Interviewer: The target is the hydrogenase expression/formation protein of Helicobacter suis: MCLAIPSKVIALKDNVAILETMGVQREASLDLMEEEVKVGDFVLLHIGFVVSKIDTADALESLKLYAQMIANMGDDA

The starting design is an antibody Fv: VH: QVKLQQSGAEFVKAGASVKLSCKTSGYTFKLLVLHWVKQSPGQGLEWIGEIIIKFDETNYNQKFKGKATLTVDKSSSTAYMHLNSLTSEDSAVYYCTSIDPIPSSWGQGTTVTVSS VL: DIELTQSPLSLPVSLGDQASISCTSSQSLVDSNGSNQLHWYLQKPGQSPKLLIYTVSYRASGVPDRFSGSGSGTDFTLKISRVEAADLGIYFCSQTVERPYTFGGGTKLEIK

This is the structural model for those sequences.
Amino acid sequence: MCLAIPSKVIALKDNVAILETMGVQREASLDLMEEEVKVGDFVLLHIGFVVSKIDTADALESLKLYAQMIANMGDDA
Amino acid sequence: QVKLQQSGAEFVKAGASVKLSCKTSGYTFKLLVLHWVKQSPGQGLEWIGEIIIKFDETNYNQKFKGKATLTVDKSSSTAYMHLNSLTSEDSAVYYCTSIDPIPSSWGQGTTVTVSS
Amino acid sequence: DIELTQSPLSLPVSLGDQASISCTSSQSLVDSNGSNQLHWYLQKPGQSPKLLIYTVSYRASGVPDRFSGSGSGTDFTLKISRVEAADLGIYFCSQTVERPYTFGGGTKLEIK
């Protein structure tokens, strides 16, 4: 099962995007998207494909929460 | 985090050229978008351009077209910036950086000093 | 090109003071998603710039909560509630809405 963590589009050409998620870059296909994707958008990734765009504010708040969760897991161990 | 290790200081005469390097480590080089930034004396920061390595695509600030050329060597995971026809106005600290990823990562800077 | 104008250029403070730095853009920094792509960097003496605040108000990892950013459209503010010695240096705003990416001219935060 993949966690649906928001990824930022940092570059794209044709149907290929370079995504950044918490400092890690990945490539993904835009072939499943009906909606136009632009640099700076936040998207959800599923097994090599972009599957949706998400609101930027929601994405940033989600990433902030996720980062806090990871920090707490280290502390609570 | 990607680590960006830049080449050492350059002391060159006006009219010469210089090639600055930015060696990356640890991560998938081909997926990086690397930017170059000039910091002039008096603190000004200017974006020179970027190279999108996967797409072999460069985008330049119009001010630096003809002055700067960005290239990469994928086998050594190293990005380069070539500056030609140097003048005293090119004396600055030059950074390679991943401006837009979070966290962002900046090289330590390379000082270029151009003498007449 | 988008011009970013910072004010003041020099901001002398005493330790413990509040500080406020302004960044004004020549055009809107709102991208197609409605997000303002305005960022703040701190450059301490002898160091590279380091990201402090991204997207107006989000603190980068390890940045204390006495740093806060606000604003929208063309007018943005960075505030420091209690200045410490580690906060001294030059603050830059920057935009990534459109190429060429640009920076403000800098604000030097220094001791009175």

How does it sit?

Designer: All structures and effects here come from computation, not experiment. Numbering is sequential along each chain; binder residues are marked heavy or light, and unmarked ones are the target's. The heavy loops cover the target's strands, with heavy Phe55 against Ala11, Leu12, Lys13, Val16 and Ile18. The light loops reach Asp41 and the helical residues Thr56, Leu60 and Glu61.

Interviewer: Light Ser32 grazes Lys38, light Thr55 and Tyr58 rest on Leu60, and that tyrosine hydrogen-bonds to Glu61. Does the light p.Ser32Ala/p.Thr55Pro/p.Tyr58His variant hold on more tightly?

Designer: Seemingly not; its predicted grip loosens. No reliable pose emerges to explain why, so the start remains the working design.

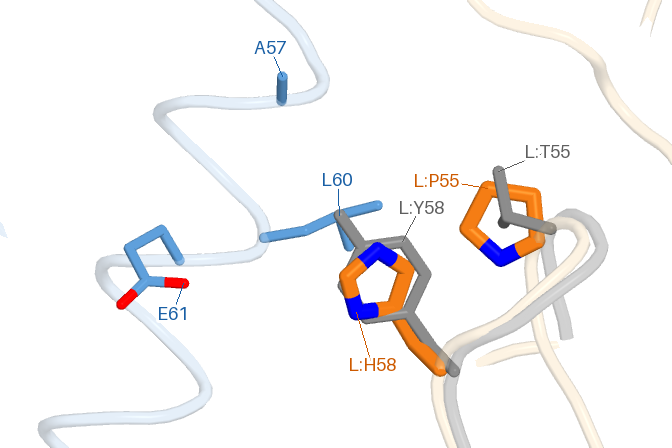
Light p.Tyr58His/p.Thr55Pro near Leu60 and Glu61, with old side chains gray, new ones orange and target residues blue. The close-ups each come from a single predicted structure, whose polar contacts are dashed; the text counts only contacts that most of the models share.

Interviewer: Heavy Thr28 has no stable contact, heavy Pro103 brushes Gly23, and light Ser35 meets Thr56. How does binding shift with heavy p.Thr28Ser/heavy p.Pro103Tyr/light p.Ser35Met?

Designer: Upward, in the prediction, so all three carry forward. Tyrosine covers Glu20, Met22 and Gly23, methionine spans Thr56 and Ala57, and serine skims Gln25. Heavy Leu32 also gains Gln25, and heavy Ile102 gains Phe42. The larger side chains probably bury more surface.

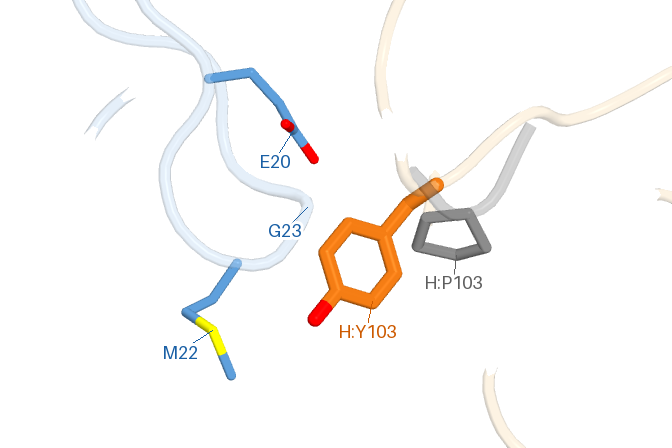
Heavy p.Pro103Tyr beside Glu20, Met22 and Gly23.

Interviewer: Heavy Leu31 lies against Gln25 and Arg26, heavy Pro101 against Glu20. With heavy p.Leu31Asn/p.Pro101Leu, would binding suffer?

Designer: No, predicted binding improves, and both join the working design. Asparagine keeps the same polar partners, leucine adds Ile10 and Gln25, and heavy Ile102 reaches Lys8. Better hydrophobic packing may contribute.

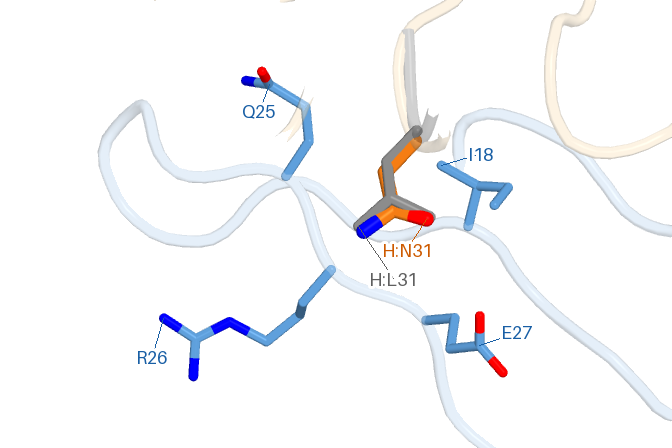
Heavy p.Leu31Asn beside Gln25 and Arg26.

Interviewer: Heavy Ser28 lacks a lasting partner, while heavy Leu101 touches Ile10, Glu20 and Gln25. Good or bad for binding: heavy p.Ser28Arg/p.Leu101Arg?

Designer: Very bad, as modelled. Heavy Arg28 stays unengaged. Heavy Arg101 forms a salt bridge with Glu20 but leaves Ile10, and its neighbors lose backbone hydrogen bonds to Lys8 and Glu20. The charge pair apparently cannot repay that disruption.

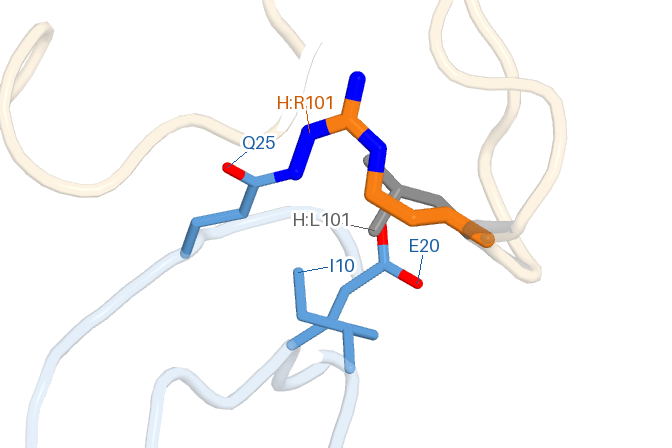
Heavy p.Leu101Arg among Ile10, Glu20 and Gln25.

Interviewer: Heavy Phe55 covers the patch around Val16; heavy Tyr103 contacts Met22 and Gly23, with a backbone hydrogen bond to Glu20. Would heavy p.Phe55Val/p.Tyr103Lys strengthen the grip?

Designer: No, the computed grip weakens greatly, with no dependable pose. Removing both rings plausibly costs packing.

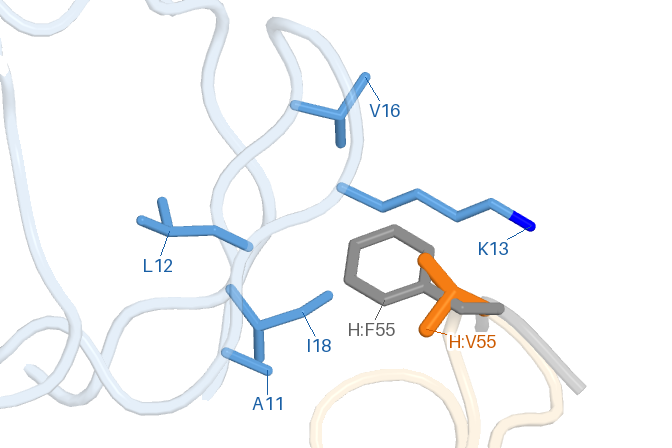
Heavy p.Phe55Val laid onto the earlier pose, near Ala11, Val16 and Ile18.

Interviewer: Light Met35 touches Thr56, and light Tyr58 holds Leu60 and Glu61. Tighter or looser after light p.Met35Arg/p.Tyr58Ser?

Designer: Much looser, by prediction. The placement is uncertain, so lost packing along the helix is only a guess.

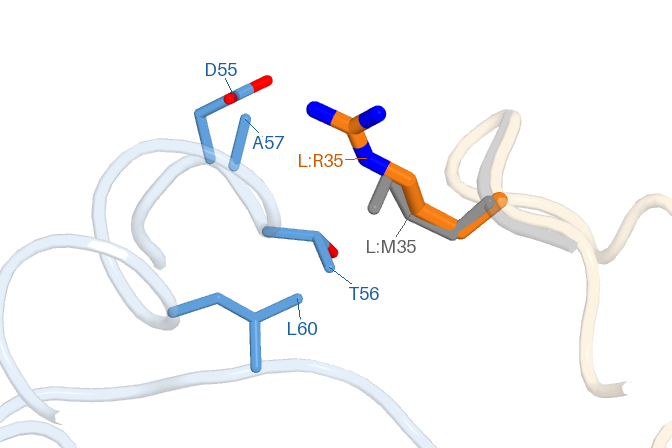
Light p.Met35Arg near Thr56 and Ala57.

Interviewer: Heavy Leu32 and Leu101 share Gln25, the latter also meeting Ile10 and Glu20. Does the heavy p.Leu32Phe/p.Leu101Ile variant hold more tightly?

Designer: Seemingly not; its modelled grip loosens. Phenylalanine retains Gln25, isoleucine keeps only Ile10 and Glu20, and heavy Ile102 loses Lys8. Isoleucine's branch near the backbone may suit this loop poorly.

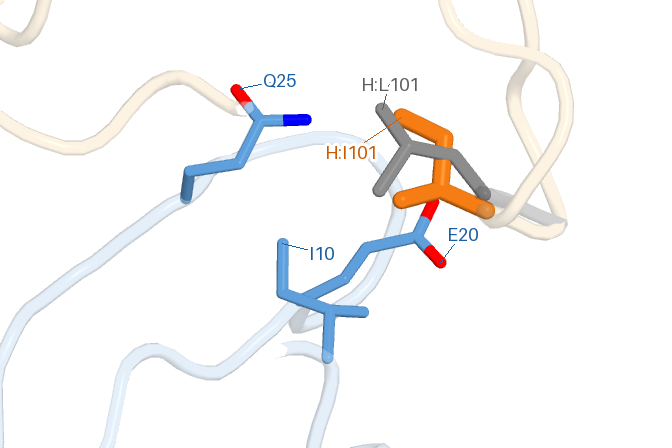
Heavy p.Leu101Ile among Ile10, Glu20 and Gln25.

Interviewer: Light Ser32 still skims Lys38, light Thr55 meets Leu60, and light Tyr58 engages Leu60 and Glu61. How does binding shift with light p.Ser32Asn/p.Thr55Ile/p.Tyr58Thr?

Designer: Downward, as computed. Asparagine and isoleucine keep the old contacts, and light Tyr54 settles onto Leu60, but light Thr58 touches only Lys64. Losing the Glu61 hydrogen bond may matter.

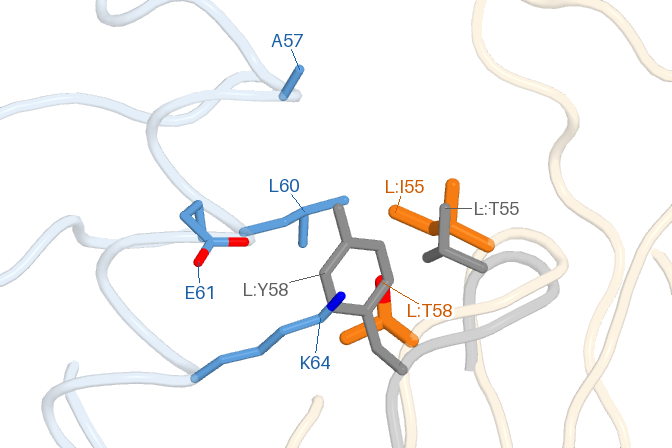
Light p.Tyr58Thr/p.Thr55Ile near Leu60, Glu61 and Lys64.

Interviewer: Heavy Glu57 forms a salt bridge with Lys13, and light Tyr58 bonds to Glu61. Would binding suffer with heavy p.Glu57Pro/light p.Tyr58Phe?

Designer: Yes, predicted binding suffers badly. There is no trustworthy pose, but neither new side chain can make those polar interactions, which may explain it.

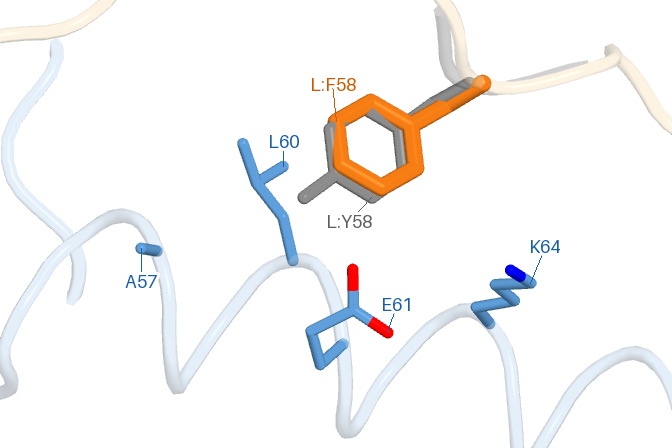
Light p.Tyr58Phe laid onto the earlier pose, near Leu60 and Glu61.

Interviewer: Heavy Leu32 rests on Gln25, heavy Tyr103 along Glu20, Met22 and Gly23. Good or bad: heavy p.Leu32Thr/p.Tyr103Lys?

Designer: Bad for predicted binding. Lysine preserves the tyrosine's contacts, including the backbone bond, while threonine hardly reaches Gln25. Thinner packing is a possible cause.

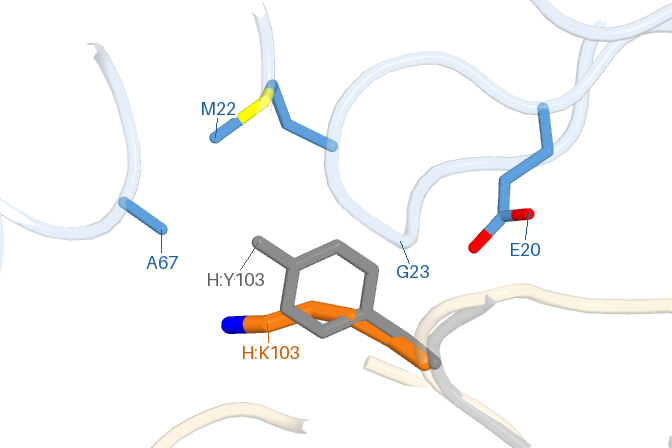
Heavy p.Tyr103Lys beside Glu20, Met22 and Gly23.

Interviewer: Heavy Asn31 meets Gln25 and Arg26, and light Asn33 hydrogen-bonds to Asp41. Would heavy p.Asn31Tyr/light p.Asn33Tyr strengthen the grip?

Designer: No, the modelled grip weakens sharply. Both tyrosines keep those partners, and the heavy one adds Ile18 and Glu27, though heavy Ile52 loses Ala11. The contacts don't explain so large a drop.

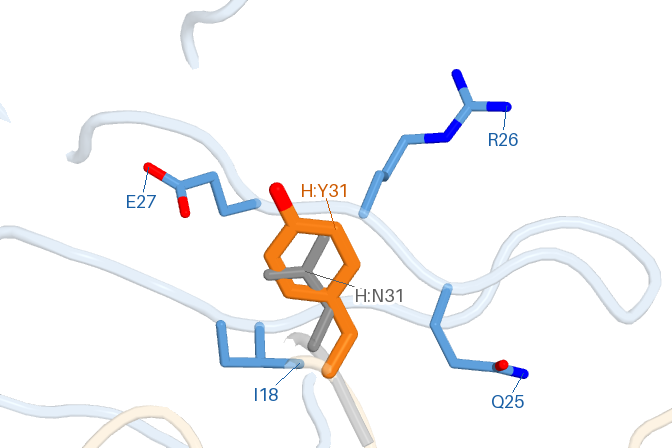
Heavy p.Asn31Tyr near Ile18, Gln25, Arg26 and Glu27.

Interviewer: Heavy Leu101 covers Ile10, Glu20 and Gln25; heavy Ile102 touches Lys8 and Phe42 and bonds to Glu20; light Tyr58 holds Leu60 and Glu61. Tighter or looser after heavy p.Leu101Gly/heavy p.Ile102Ala/light p.Tyr58Phe?

Designer: Far looser, as predicted. Glycine and alanine merely graze Glu20, heavy Tyr103 loses its backbone bond there, and phenylalanine keeps only Leu60. This step probably strips too much from both regions.

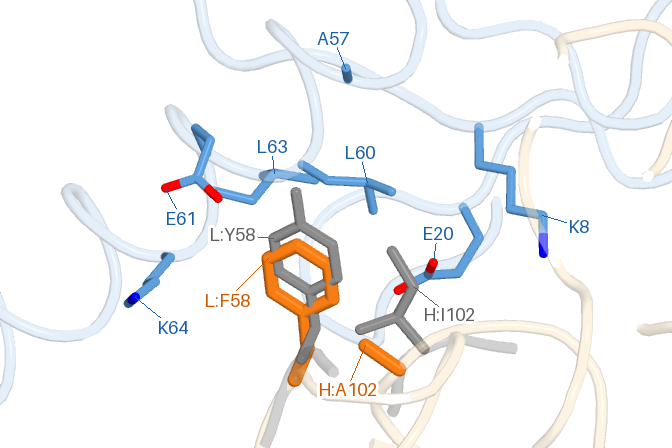
Light p.Tyr58Phe/heavy p.Ile102Ala with Lys8, Glu20, Leu60 and Glu61.

Interviewer: Heavy Ile52 sits on Ala11, light Tyr58 on Leu60 and Glu61. Does the heavy p.Ile52Ser/light p.Tyr58Trp variant hold more tightly?

Designer: Seemingly not; its computed grip loosens. Serine scarcely meets Ala11, and tryptophan adds Lys64 but lacks the Glu61 hydrogen bond. Heavy Glu57 gains packing against Lys13, yet the losses apparently outweigh the gains.

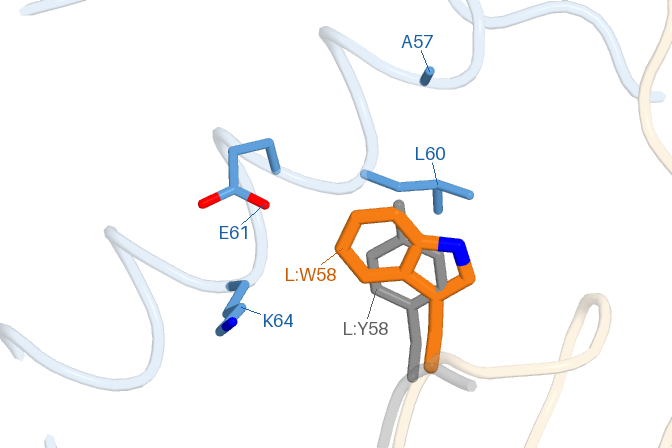
Light p.Tyr58Trp beside Leu60, Glu61 and Lys64.

Interviewer: Heavy Lys54 lies on Ile18 and pairs with Glu27, while light Ser32 brushes Lys38. How does binding shift with heavy p.Lys54Leu/light p.Ser32Asp?

Designer: Upward, as modelled, and both enter the working design. Leucine lies against Ile18 and Glu27, heavy Lys30 takes over the Glu27 salt bridge, and the aspartate forms another with Lys38. Heavy Val33 gains a backbone hydrogen bond to Gln25. Added charge pairing and nonpolar cover for Ile18 may both help.

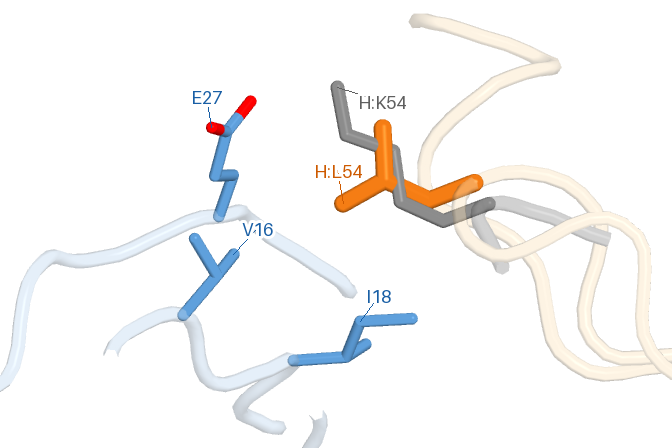
Heavy p.Lys54Leu near Val16, Ile18 and Glu27.

Interviewer: Heavy Phe55 still spans the Val16 patch, and light Tyr54, in the framework, skims Leu60. Would binding suffer with heavy p.Phe55Thr/light p.Tyr54Trp?

Designer: Yes, severely, by prediction. No pose is convincing, but threonine may be too small for that patch.

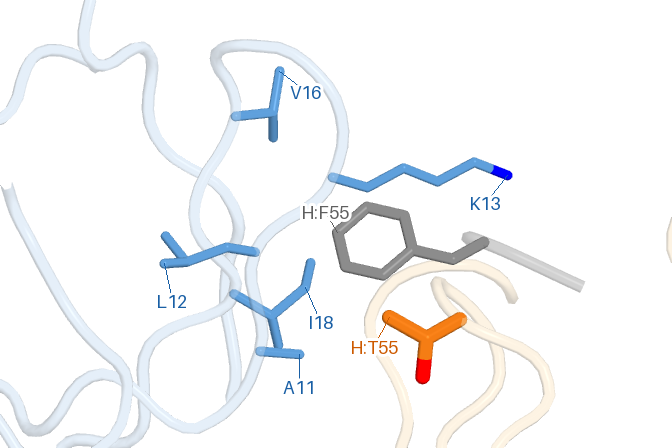
Heavy p.Phe55Thr near Ala11, Val16 and Ile18.

Interviewer: Starting from those same contacts, good or bad: heavy p.Phe55Ser/light p.Tyr54His?

Designer: Very bad for computed binding, again without a reliable pose. Loss of the heavy Phe55 ring is the recurring suspect, though it is never tested alone.

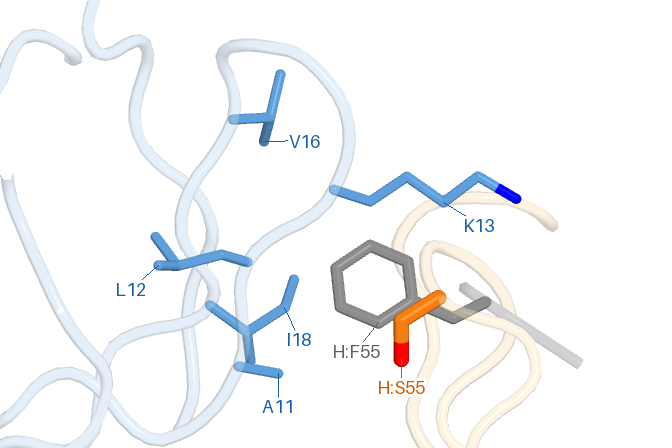
Heavy p.Phe55Ser near Ala11, Val16 and Ile18.

Interviewer: Heavy Val33 touches Ile10 and Ile18 and bonds to Gln25; heavy Leu101 meets Ile10, Glu20 and Gln25. Would heavy p.Val33His/p.Leu101Ile strengthen the grip?

Designer: No, the predicted grip weakens greatly. Isoleucine keeps the leucine's partners this time, but histidine loses Ile18 and heavy Leu32 leaves Gln25. A polar ring may fit this hydrophobic spot poorly.

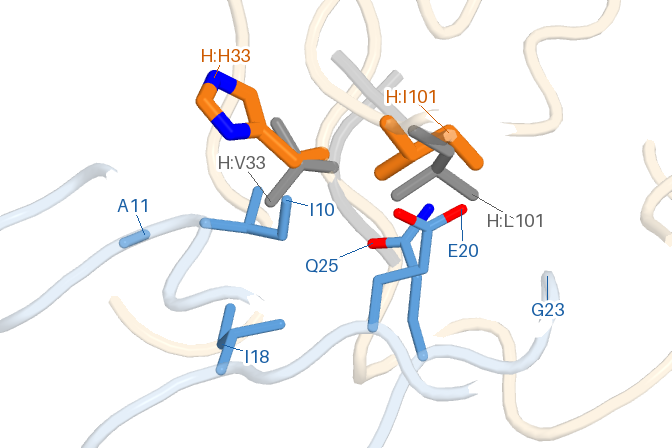
Heavy p.Leu101Ile/p.Val33His among Ile10, Ile18, Glu20 and Gln25.

Interviewer: Light Tyr54 grazes Leu60, and light Thr55 rests against it. Tighter or looser after light p.Tyr54Lys/p.Thr55Glu?

Designer: Much looser, as modelled. Lysine finds no stable partner, glutamate trades Leu60 for a salt bridge with Lys8, and light Tyr58 loses its Glu61 bond. Charges probably suit the surface around Leu60 badly.

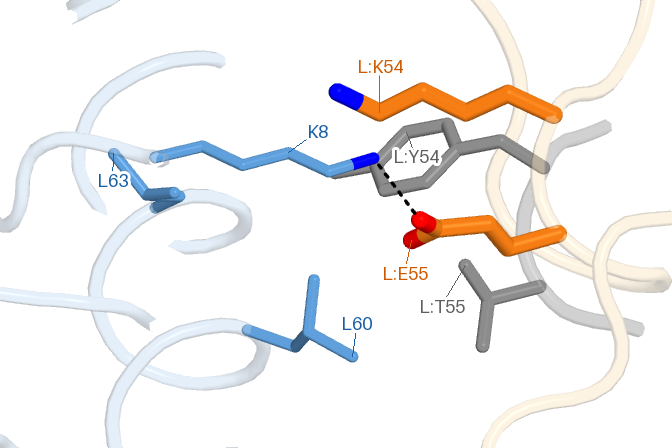
Light p.Thr55Glu/p.Tyr54Lys near Lys8, Leu60 and Leu63.

Interviewer: Which design comes out best?

Designer: The one carrying heavy p.Thr28Ser/p.Leu31Asn/p.Lys54Leu/p.Pro101Leu/p.Pro103Tyr and light p.Ser32Asp/p.Ser35Met. It is predicted to bind far better than the start, with a confidently modelled interface: VH: QVKLQQSGAEFVKAGASVKLSCKTSGYSFKNLVLHWVKQSPGQGLEWIGEIIILFDETNYNQKFKGKATLTVDKSSSTAYMHLNSLTSEDSAVYYCTSIDLIYSSWGQGTTVTVSS VL: DIELTQSPLSLPVSLGDQASISCTSSQSLVDDNGMNQLHWYLQKPGQSPKLLIYTVSYRASGVPDRFSGSGSGTDFTLKISRVEAADLGIYFCSQTVERPYTFGGGTKLEIK

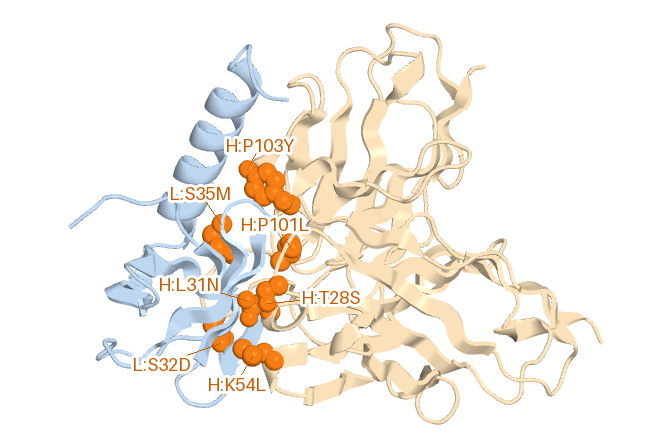
The final complex, with the target pale blue, the binder pale orange and mutated side chains as orange spheres.

Interviewer: What does this target want from a binder?

Designer: Every step combines mutations, so individual roles are inferred. The predictions favor hydrophobic cover for the strands: aromatic heavy Phe55, with aliphatic heavy Leu32, Val33, Ile52, Leu54, Leu101 and Ile102. Heavy Tyr103 extends that cover to Met22, while backbone hydrogen bonds secure Lys8, Glu20 and Gln25.

Around this core, they favor complementary charges, heavy Lys30 for Glu27 and light Asp32 for Lys38, and compact polar residues at heavy Asn31 and light Asn33. On the helix, they favor packing by light Met35 and Thr55, and light Tyr58 both covering Leu60 and hydrogen-bonding to Glu61. They disfavor shrinking the hydrophobic anchors, replacing that tyrosine even with another aromatic, and gaining a salt bridge at the expense of packing and hydrogen bonds.